Engineer: How does a nanobody grip a site where helices and loops mix charged side chains, exposed backbone and small hydrophobic patches? The target is a WbqC-like protein from Bacillales.

Target sequence: MKCAIMQPTYLPWAGYFSLLSSVDSFVFLDDVQFSRRSWQQRNRILFNNQEQYLTVPILKGGKDKQLISEVRIDNTKPWRRKHIQTLKQAYMKHPYGKEIVFLLEECINSDHKLLGDLNISIIRKIAKKLDLHPTFHLSSELPMKGRKSAYLINICHYLNMDTYISPPGSKVYIEEEGLFSESDIGLAYHQYHPKPYTQIGSSSFISHLSIVDMLANLGPEATKKALKEGSK

Starting nanobody: QVQLVESGGGLVQAGGSLRLSCAASGINFKYSLMAWYRQDPGKQRALVARIALRGKAKYDDSVKGRFTISRDNAKNTVHLQMNSLKPEDTAVYYCNAYSLVESENYWGQGTQVTVSS

The predicted pose of the binder on its target:
Amino acid sequence: MKCAIMQPTYLPWAGYFSLLSSVDSFVFLDDVQFSRRSWQQRNRILFNNQEQYLTVPILKGGKDKQLISEVRIDNTKPWRRKHIQTLKQAYMKHPYGKEIVFLLEECINSDHKLLGDLNISIIRKIAKKLDLHPTFHLSSELPMKGRKSAYLINICHYLNMDTYISPPGSKVYIEEEGLFSESDIGLAYHQYHPKPYTQIGSSSFISHLSIVDMLANLGPEATKKALKEGSK
Amino acid sequence: QVQLVESGGGLVQAGGSLRLSCAASGINFKYSLMAWYRQDPGKQRALVARIALRGKAKYDDSVKGRFTISRDNAKNTVHLQMNSLKPEDTAVYYCNAYSLVESENYWGQGTQVTVSS
């Protein structure tokens, strides 16, 4: 049984879903510190031949630091309408644009008050569209707390997982701690190598955009195939 | 407060056996990596054996095949069965717990094992 543990992010890129597709359980790590102007609240799309950010506005917390699970969306700003309009303008005429924009419109128009809930809702809907069905969990709902490798191992143990599949960005601290080698949880690193696809709106391929760009150009079936081929 | 209490040490002749026990309290034992270390006179503590949450064990090469680490999560105890003891096994043996919940190491006070030739 394989497990991945990742912070919920806004409109994640294909690598996020490649990792999600490689595991039996996927844990949203929402009980860790929120980082402003990170992928937790924004991502990039291709519009007018340029990368453009879509950023979800947030309310400042009552303290200087807050957990991802505590972050409130600033719904006094018209961000939902602005994001939907931008997605329509960027993608509605793409081969699969209508399908993907309608999916996103439904997600974005849901009355989520918390940023984590919005992100998780979108990720789950996109995963379903891609026919990806891991068992989902939230770390904030588990009966434990922690950080770094000890927390990852503890979560895997609690969920009766055998192997942790890590994103590559965690490699440095995981290897420095060396704790997985002393545990009975296996460790492997996920590799996703983005390959060019027919990308409307740019003269040269722009990688690492939101998966929305890939979905709008290729559709769900071809996107799922590309996730598998990029993880080889 | 966390307490690790070792017992079962003593004097034994070469070729003999001892069973060390460590009783843990004040710790989430089920979610702790448990280990035995030993400290030779004038040296630093060295790992003897470690047991993970589900019972996967690792041993120092010098004790492999002679020592067996085990844990009882119901009694919050970890054991070290030491067979075919040699004079070079003479040391103070320490119980160690690494809590995955708190990311902290805890140590017992140690128990003396003396193996006479």

Analyst: It has to cover nonpolar surface while finding partners for the polar groups it buries. All structures and binding effects here come from a structure prediction model, not from laboratory tests. Numbering is sequential along each chain, rather than by an antibody scheme.

Engineer: Each design alters the parent sequence, the best so far. What does L100Y do in CDR3?

Analyst: It is predicted to impair binding. Tyrosine rests against the same target residues as leucine: A150, I153 and N154. The larger, more polar ring finds no new partner and may fit this helical patch less well.

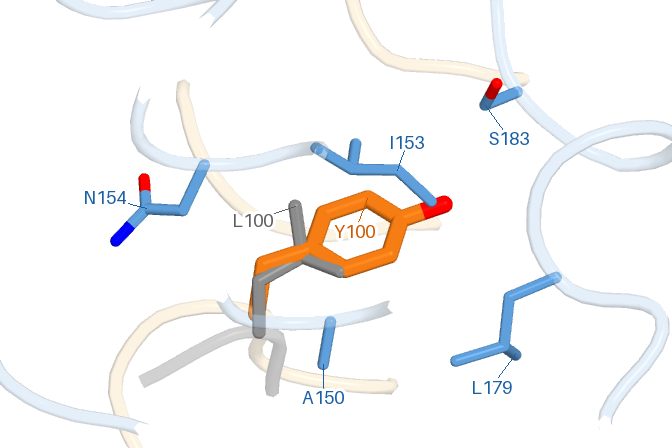
L100Y, with the old side chain gray, the new one orange, and target residues including A150, I153 and N154 blue. Each close-up shows one of several predicted models, with close polar atoms joined by dashes; the discussion ignores those that don't recur across predictions.

Engineer: And K30R, in CDR1?

Analyst: Predicted affinity is about unchanged. Neither basic side chain holds a steady contact with the target, and binder L100 loses touch with target N154 at no evident cost.

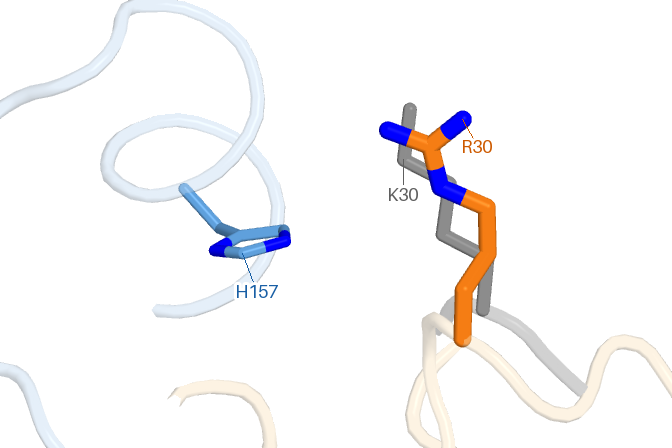
K30R near target H157.

Engineer: What about L53I in CDR2?

Analyst: The design ranks level with the parent sequence. Isoleucine keeps leucine's packing against target H157 and adds a hydrogen bond from its backbone to target D184, without net benefit.

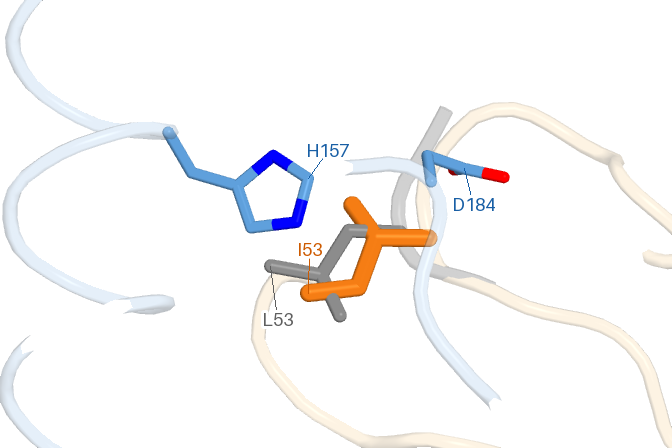
L53I with target H157 and D184.

Engineer: Y31F removes a hydroxyl from CDR1. What follows?

Analyst: It is computed to be neutral. Tyrosine lies against target N154 and H157, phenylalanine against N154 alone. Binder K56 gains a backbone hydrogen bond to target D184 while binder L100 leaves N154, so the changes may offset each other.

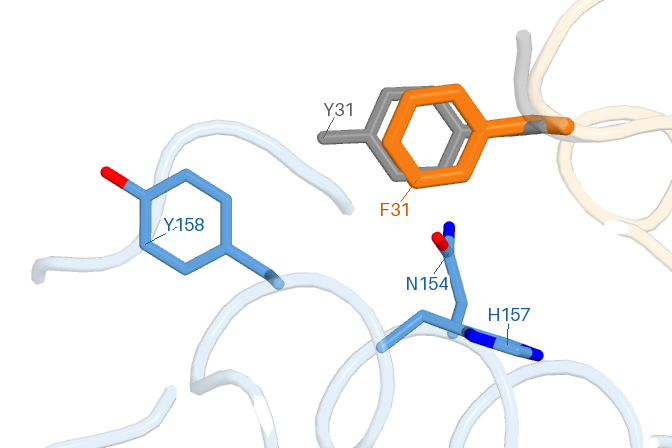
Y31F beside target N154, H157 and Y158.

Engineer: How does K58I fare in CDR2?

Analyst: Predicted binding holds steady. Lysine's hydrogen bond to the target's S181 backbone disappears, and isoleucine only grazes S181 and E182. Binder K56 picks up a bond to that backbone, perhaps compensating.

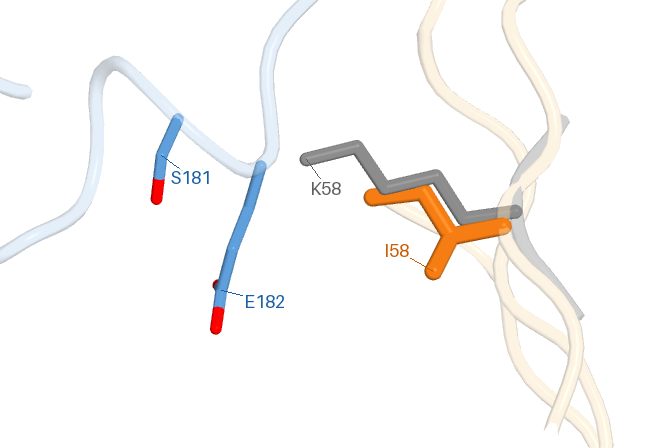
K58I with target S181 and E182.

Engineer: And Y98V in CDR3?

Analyst: This design is predicted to bind more weakly. Tyrosine covers target L179, whereas with valine no binding arrangement is predicted reliably. A short side chain probably cannot reach that hydrophobic spot.

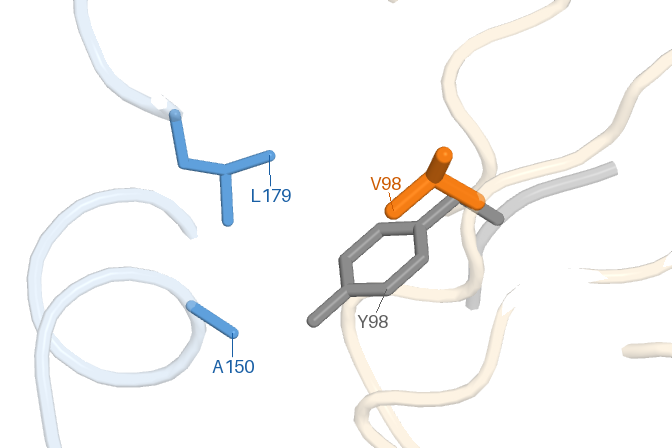
Y98V near target A150 and L179.

Engineer: What does L53Q do?

Analyst: Predicted affinity rises, and this becomes the parent sequence. Glutamine still lies against target H157, and both it and binder K56 gain backbone hydrogen bonds to target D184, while binder L100 loses target I153. Each bond has appeared separately without benefit, so neither alone explains the gain. A flexible, polar side chain may suit these polar surroundings.

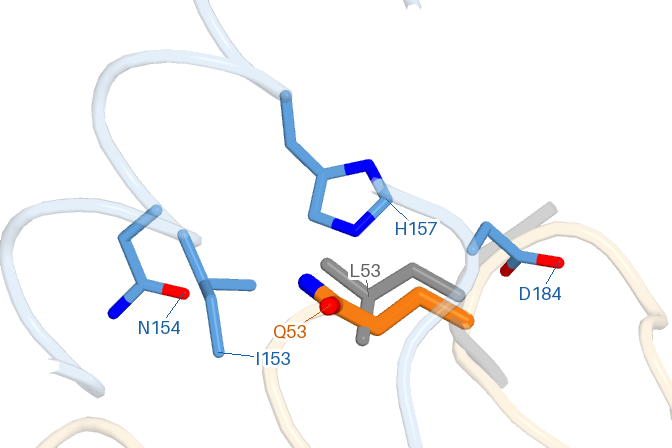
L53Q among target I153, N154, H157 and D184.

Engineer: With Q53 in the binder, what about L100V?

Analyst: It ranks far lower. Leucine contacts target A150, but the valine design has no dependable placement. With tyrosine also unfavorable, the inference is that this patch suits leucine's particular length and shape.

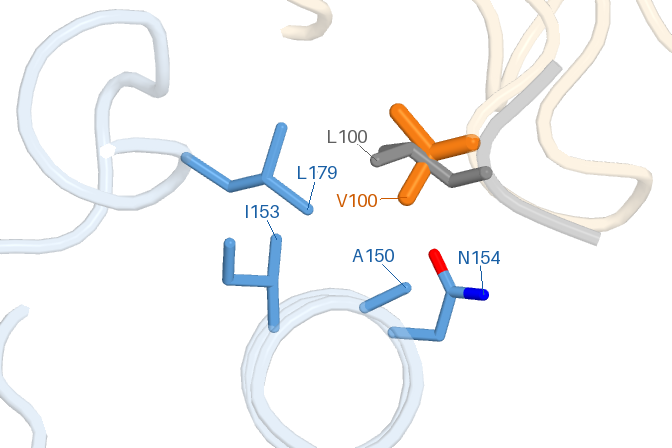
L100V facing target A150, I153, N154 and L179.

Engineer: What happens with R54Y in CDR2?

Analyst: Predicted affinity falls sharply. Arginine forms a salt bridge with target D162, hydrogen bonds to target H157 and the M161 backbone, and packs against H157 and D184, also bonding to D184 through its own backbone. With tyrosine the binding geometry is uncertain, plausibly because a phenol cannot replace arginine's charge and spread of hydrogen bond donors.

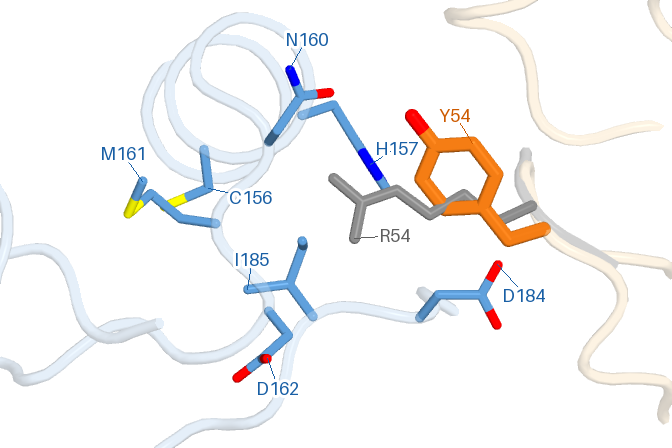
R54Y with target H157, M161, D162 and D184.

Engineer: And Y98P?

Analyst: It is computed to be strongly unfavorable. The ring that covers target L179 is gone, and the complex cannot be modelled with confidence. Like valine, proline lacks reach, and it may also distort the binder's backbone.

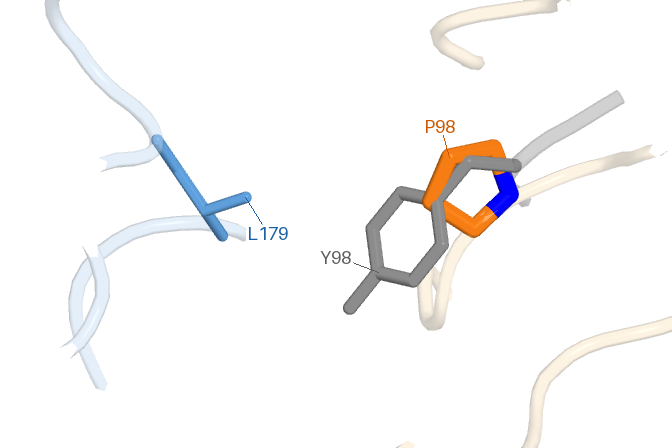
Y98P beside target L179.

Engineer: K58R keeps the positive charge. How does it compare?

Analyst: It ranks about the same. In this parent sequence, lysine bonds to the target's S181 backbone and forms a salt bridge with E182, whereas arginine merely brushes E182. As with isoleucine, lysine's contacts seem dispensable.

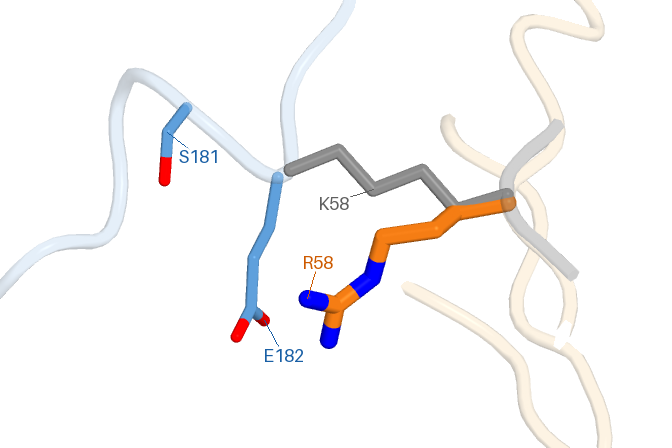
K58R near target S181 and E182.

Engineer: What about Q53T?

Analyst: The substitution is predicted to impair binding. Threonine retains glutamine's contacts and adds side-chain hydrogen bonds to target H157 and D184. Binder G55 also gains a backbone bond to D184, and binder L100 regains target I153. These contacts do not explain the decline, a reminder that extra bonds need not mean a better design.

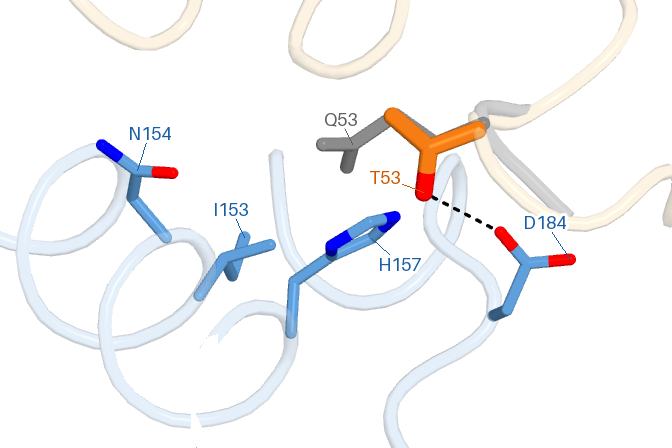
Q53T with target I153, H157 and D184.

Engineer: What does L33F do in CDR1?

Analyst: The design is predicted to bind more tightly and becomes the parent sequence. Leucine scarcely reaches target E182, while phenylalanine settles against E182 and S183. The broader ring probably fills a gap, since even polar residues offer carbon atoms to pack against.

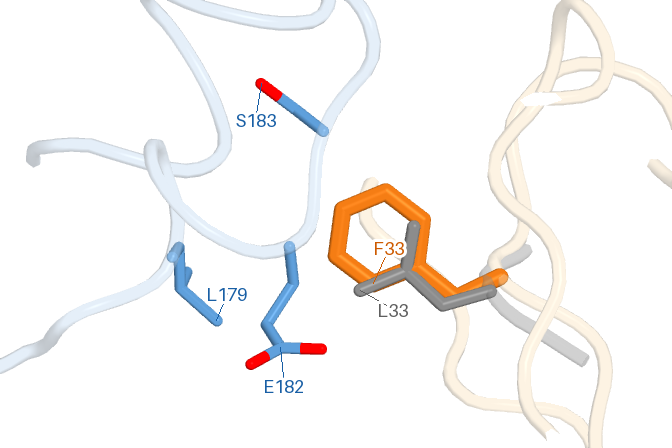
L33F facing target L179, E182 and S183.

Engineer: And K30S?

Analyst: It is predicted to improve binding, so it joins the parent sequence. Lysine and serine both just skim target H157, leaving the gain unexplained by contacts. Since arginine is neutral here, shedding a long, charged side chain may be what helps.

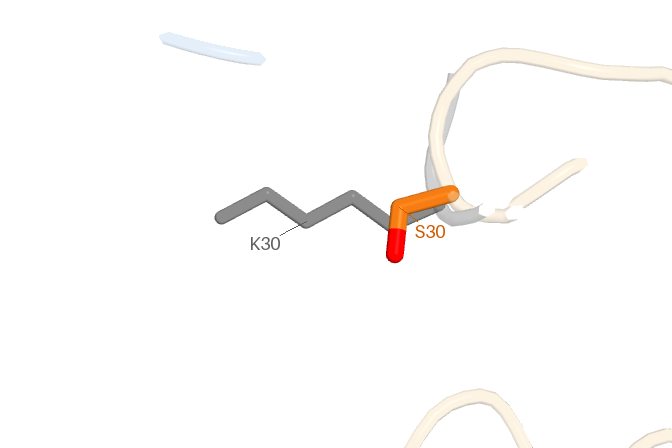
K30S, with no target residue close enough to be drawn.

Engineer: How does R54F fare?

Analyst: It ranks far lower. Arginine now hydrogen bonds to the target backbone at C156, H157 and M161, as well as to the H157 side chain. Phenylalanine keeps only the H157 packing and the backbone bond to target D184, and binder Y31 loses target M144. Both aromatic replacements suggest that this site needs arginine's donors.

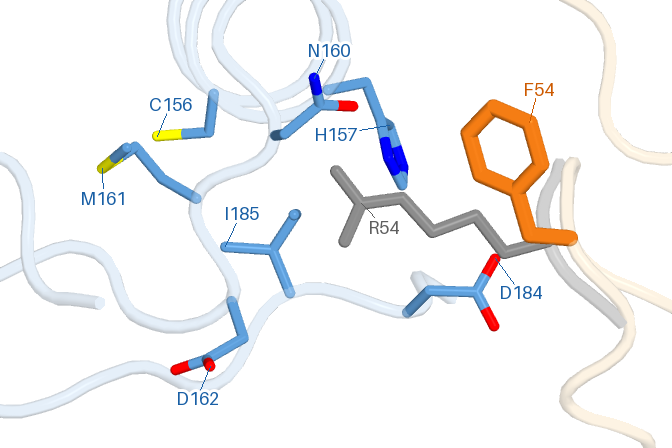
R54F among target C156, H157, M161 and D184.

Engineer: What about adding a hydroxyl with F33Y?

Analyst: Predicted affinity falls steeply. Tyrosine preserves the packing against target E182 and S183 and adds a hydrogen bond to the target's L179 backbone, so lost contacts are no explanation. Burying the hydroxyl may cost more in crowding or lost hydration than the bond repays.

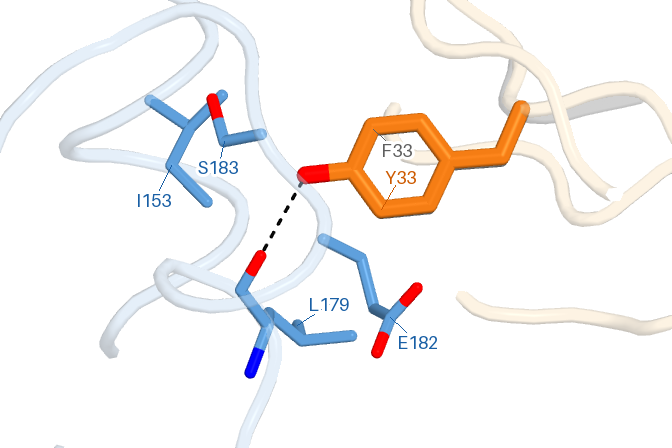
F33Y with target L179, E182 and S183.

Engineer: And L100Y on the current parent sequence?

Analyst: It is predicted to bind much more weakly. Leucine touches target A150 and bonds through its backbone to target N154, while tyrosine leaves the placement unresolved. Again, the ring seems too bulky for this patch.

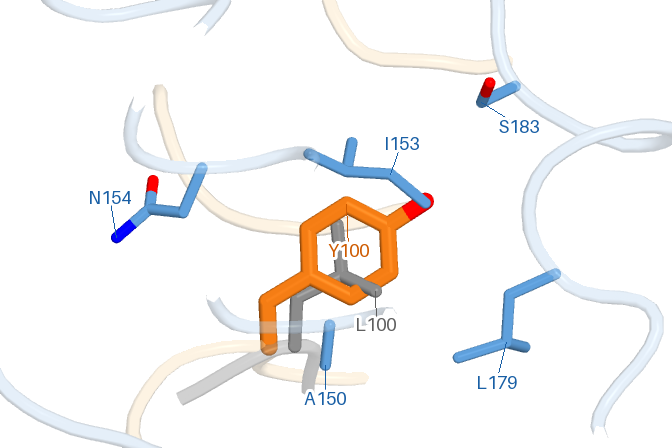
L100Y beside target A150, I153 and N154.

Engineer: Which design is best overall?

Analyst: The one carrying K30S, L33F and L53Q. It ranks far higher than the start, and its interface is predicted with confidence.

Final nanobody: QVQLVESGGGLVQAGGSLRLSCAASGINFSYSFMAWYRQDPGKQRALVARIAQRGKAKYDDSVKGRFTISRDNAKNTVHLQMNSLKPEDTAVYYCNAYSLVESENYWGQGTQVTVSS

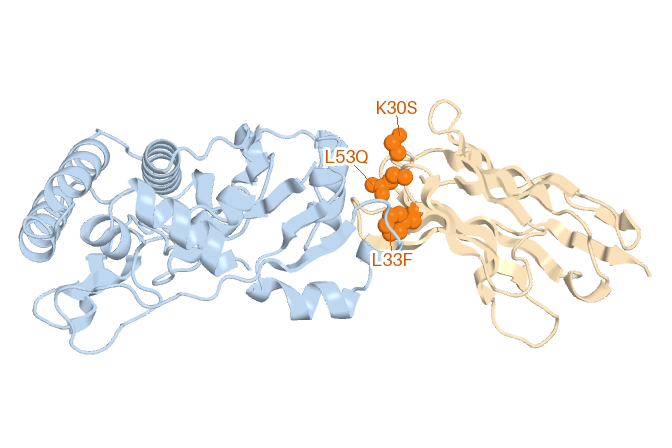
The final complex, with the target pale blue, the binder pale orange, and the K30S, L33F and L53Q side chains as orange spheres.

Engineer: So what does this target want from a binder?

Analyst: The predictions favor arginine at binder position 54, donating hydrogen bonds where the target's helix runs into a loop, from C156 to M161. They also favor closely fitted packing: binder F33 on target E182 and S183, binder Y98 on target L179, and binder L100 on target A150. Glutamine is preferred at binder position 53 and serine at 30. Binder R50 keeps a salt bridge to target E182, though no substitution tests it, while positions 31 and 58 tolerate the changes tried.

On the binder, the predictions argue against aromatics at 54, valine or proline at 98, valine or tyrosine at 100, and threonine at 53 or tyrosine at 33, even though those last two add hydrogen bonds.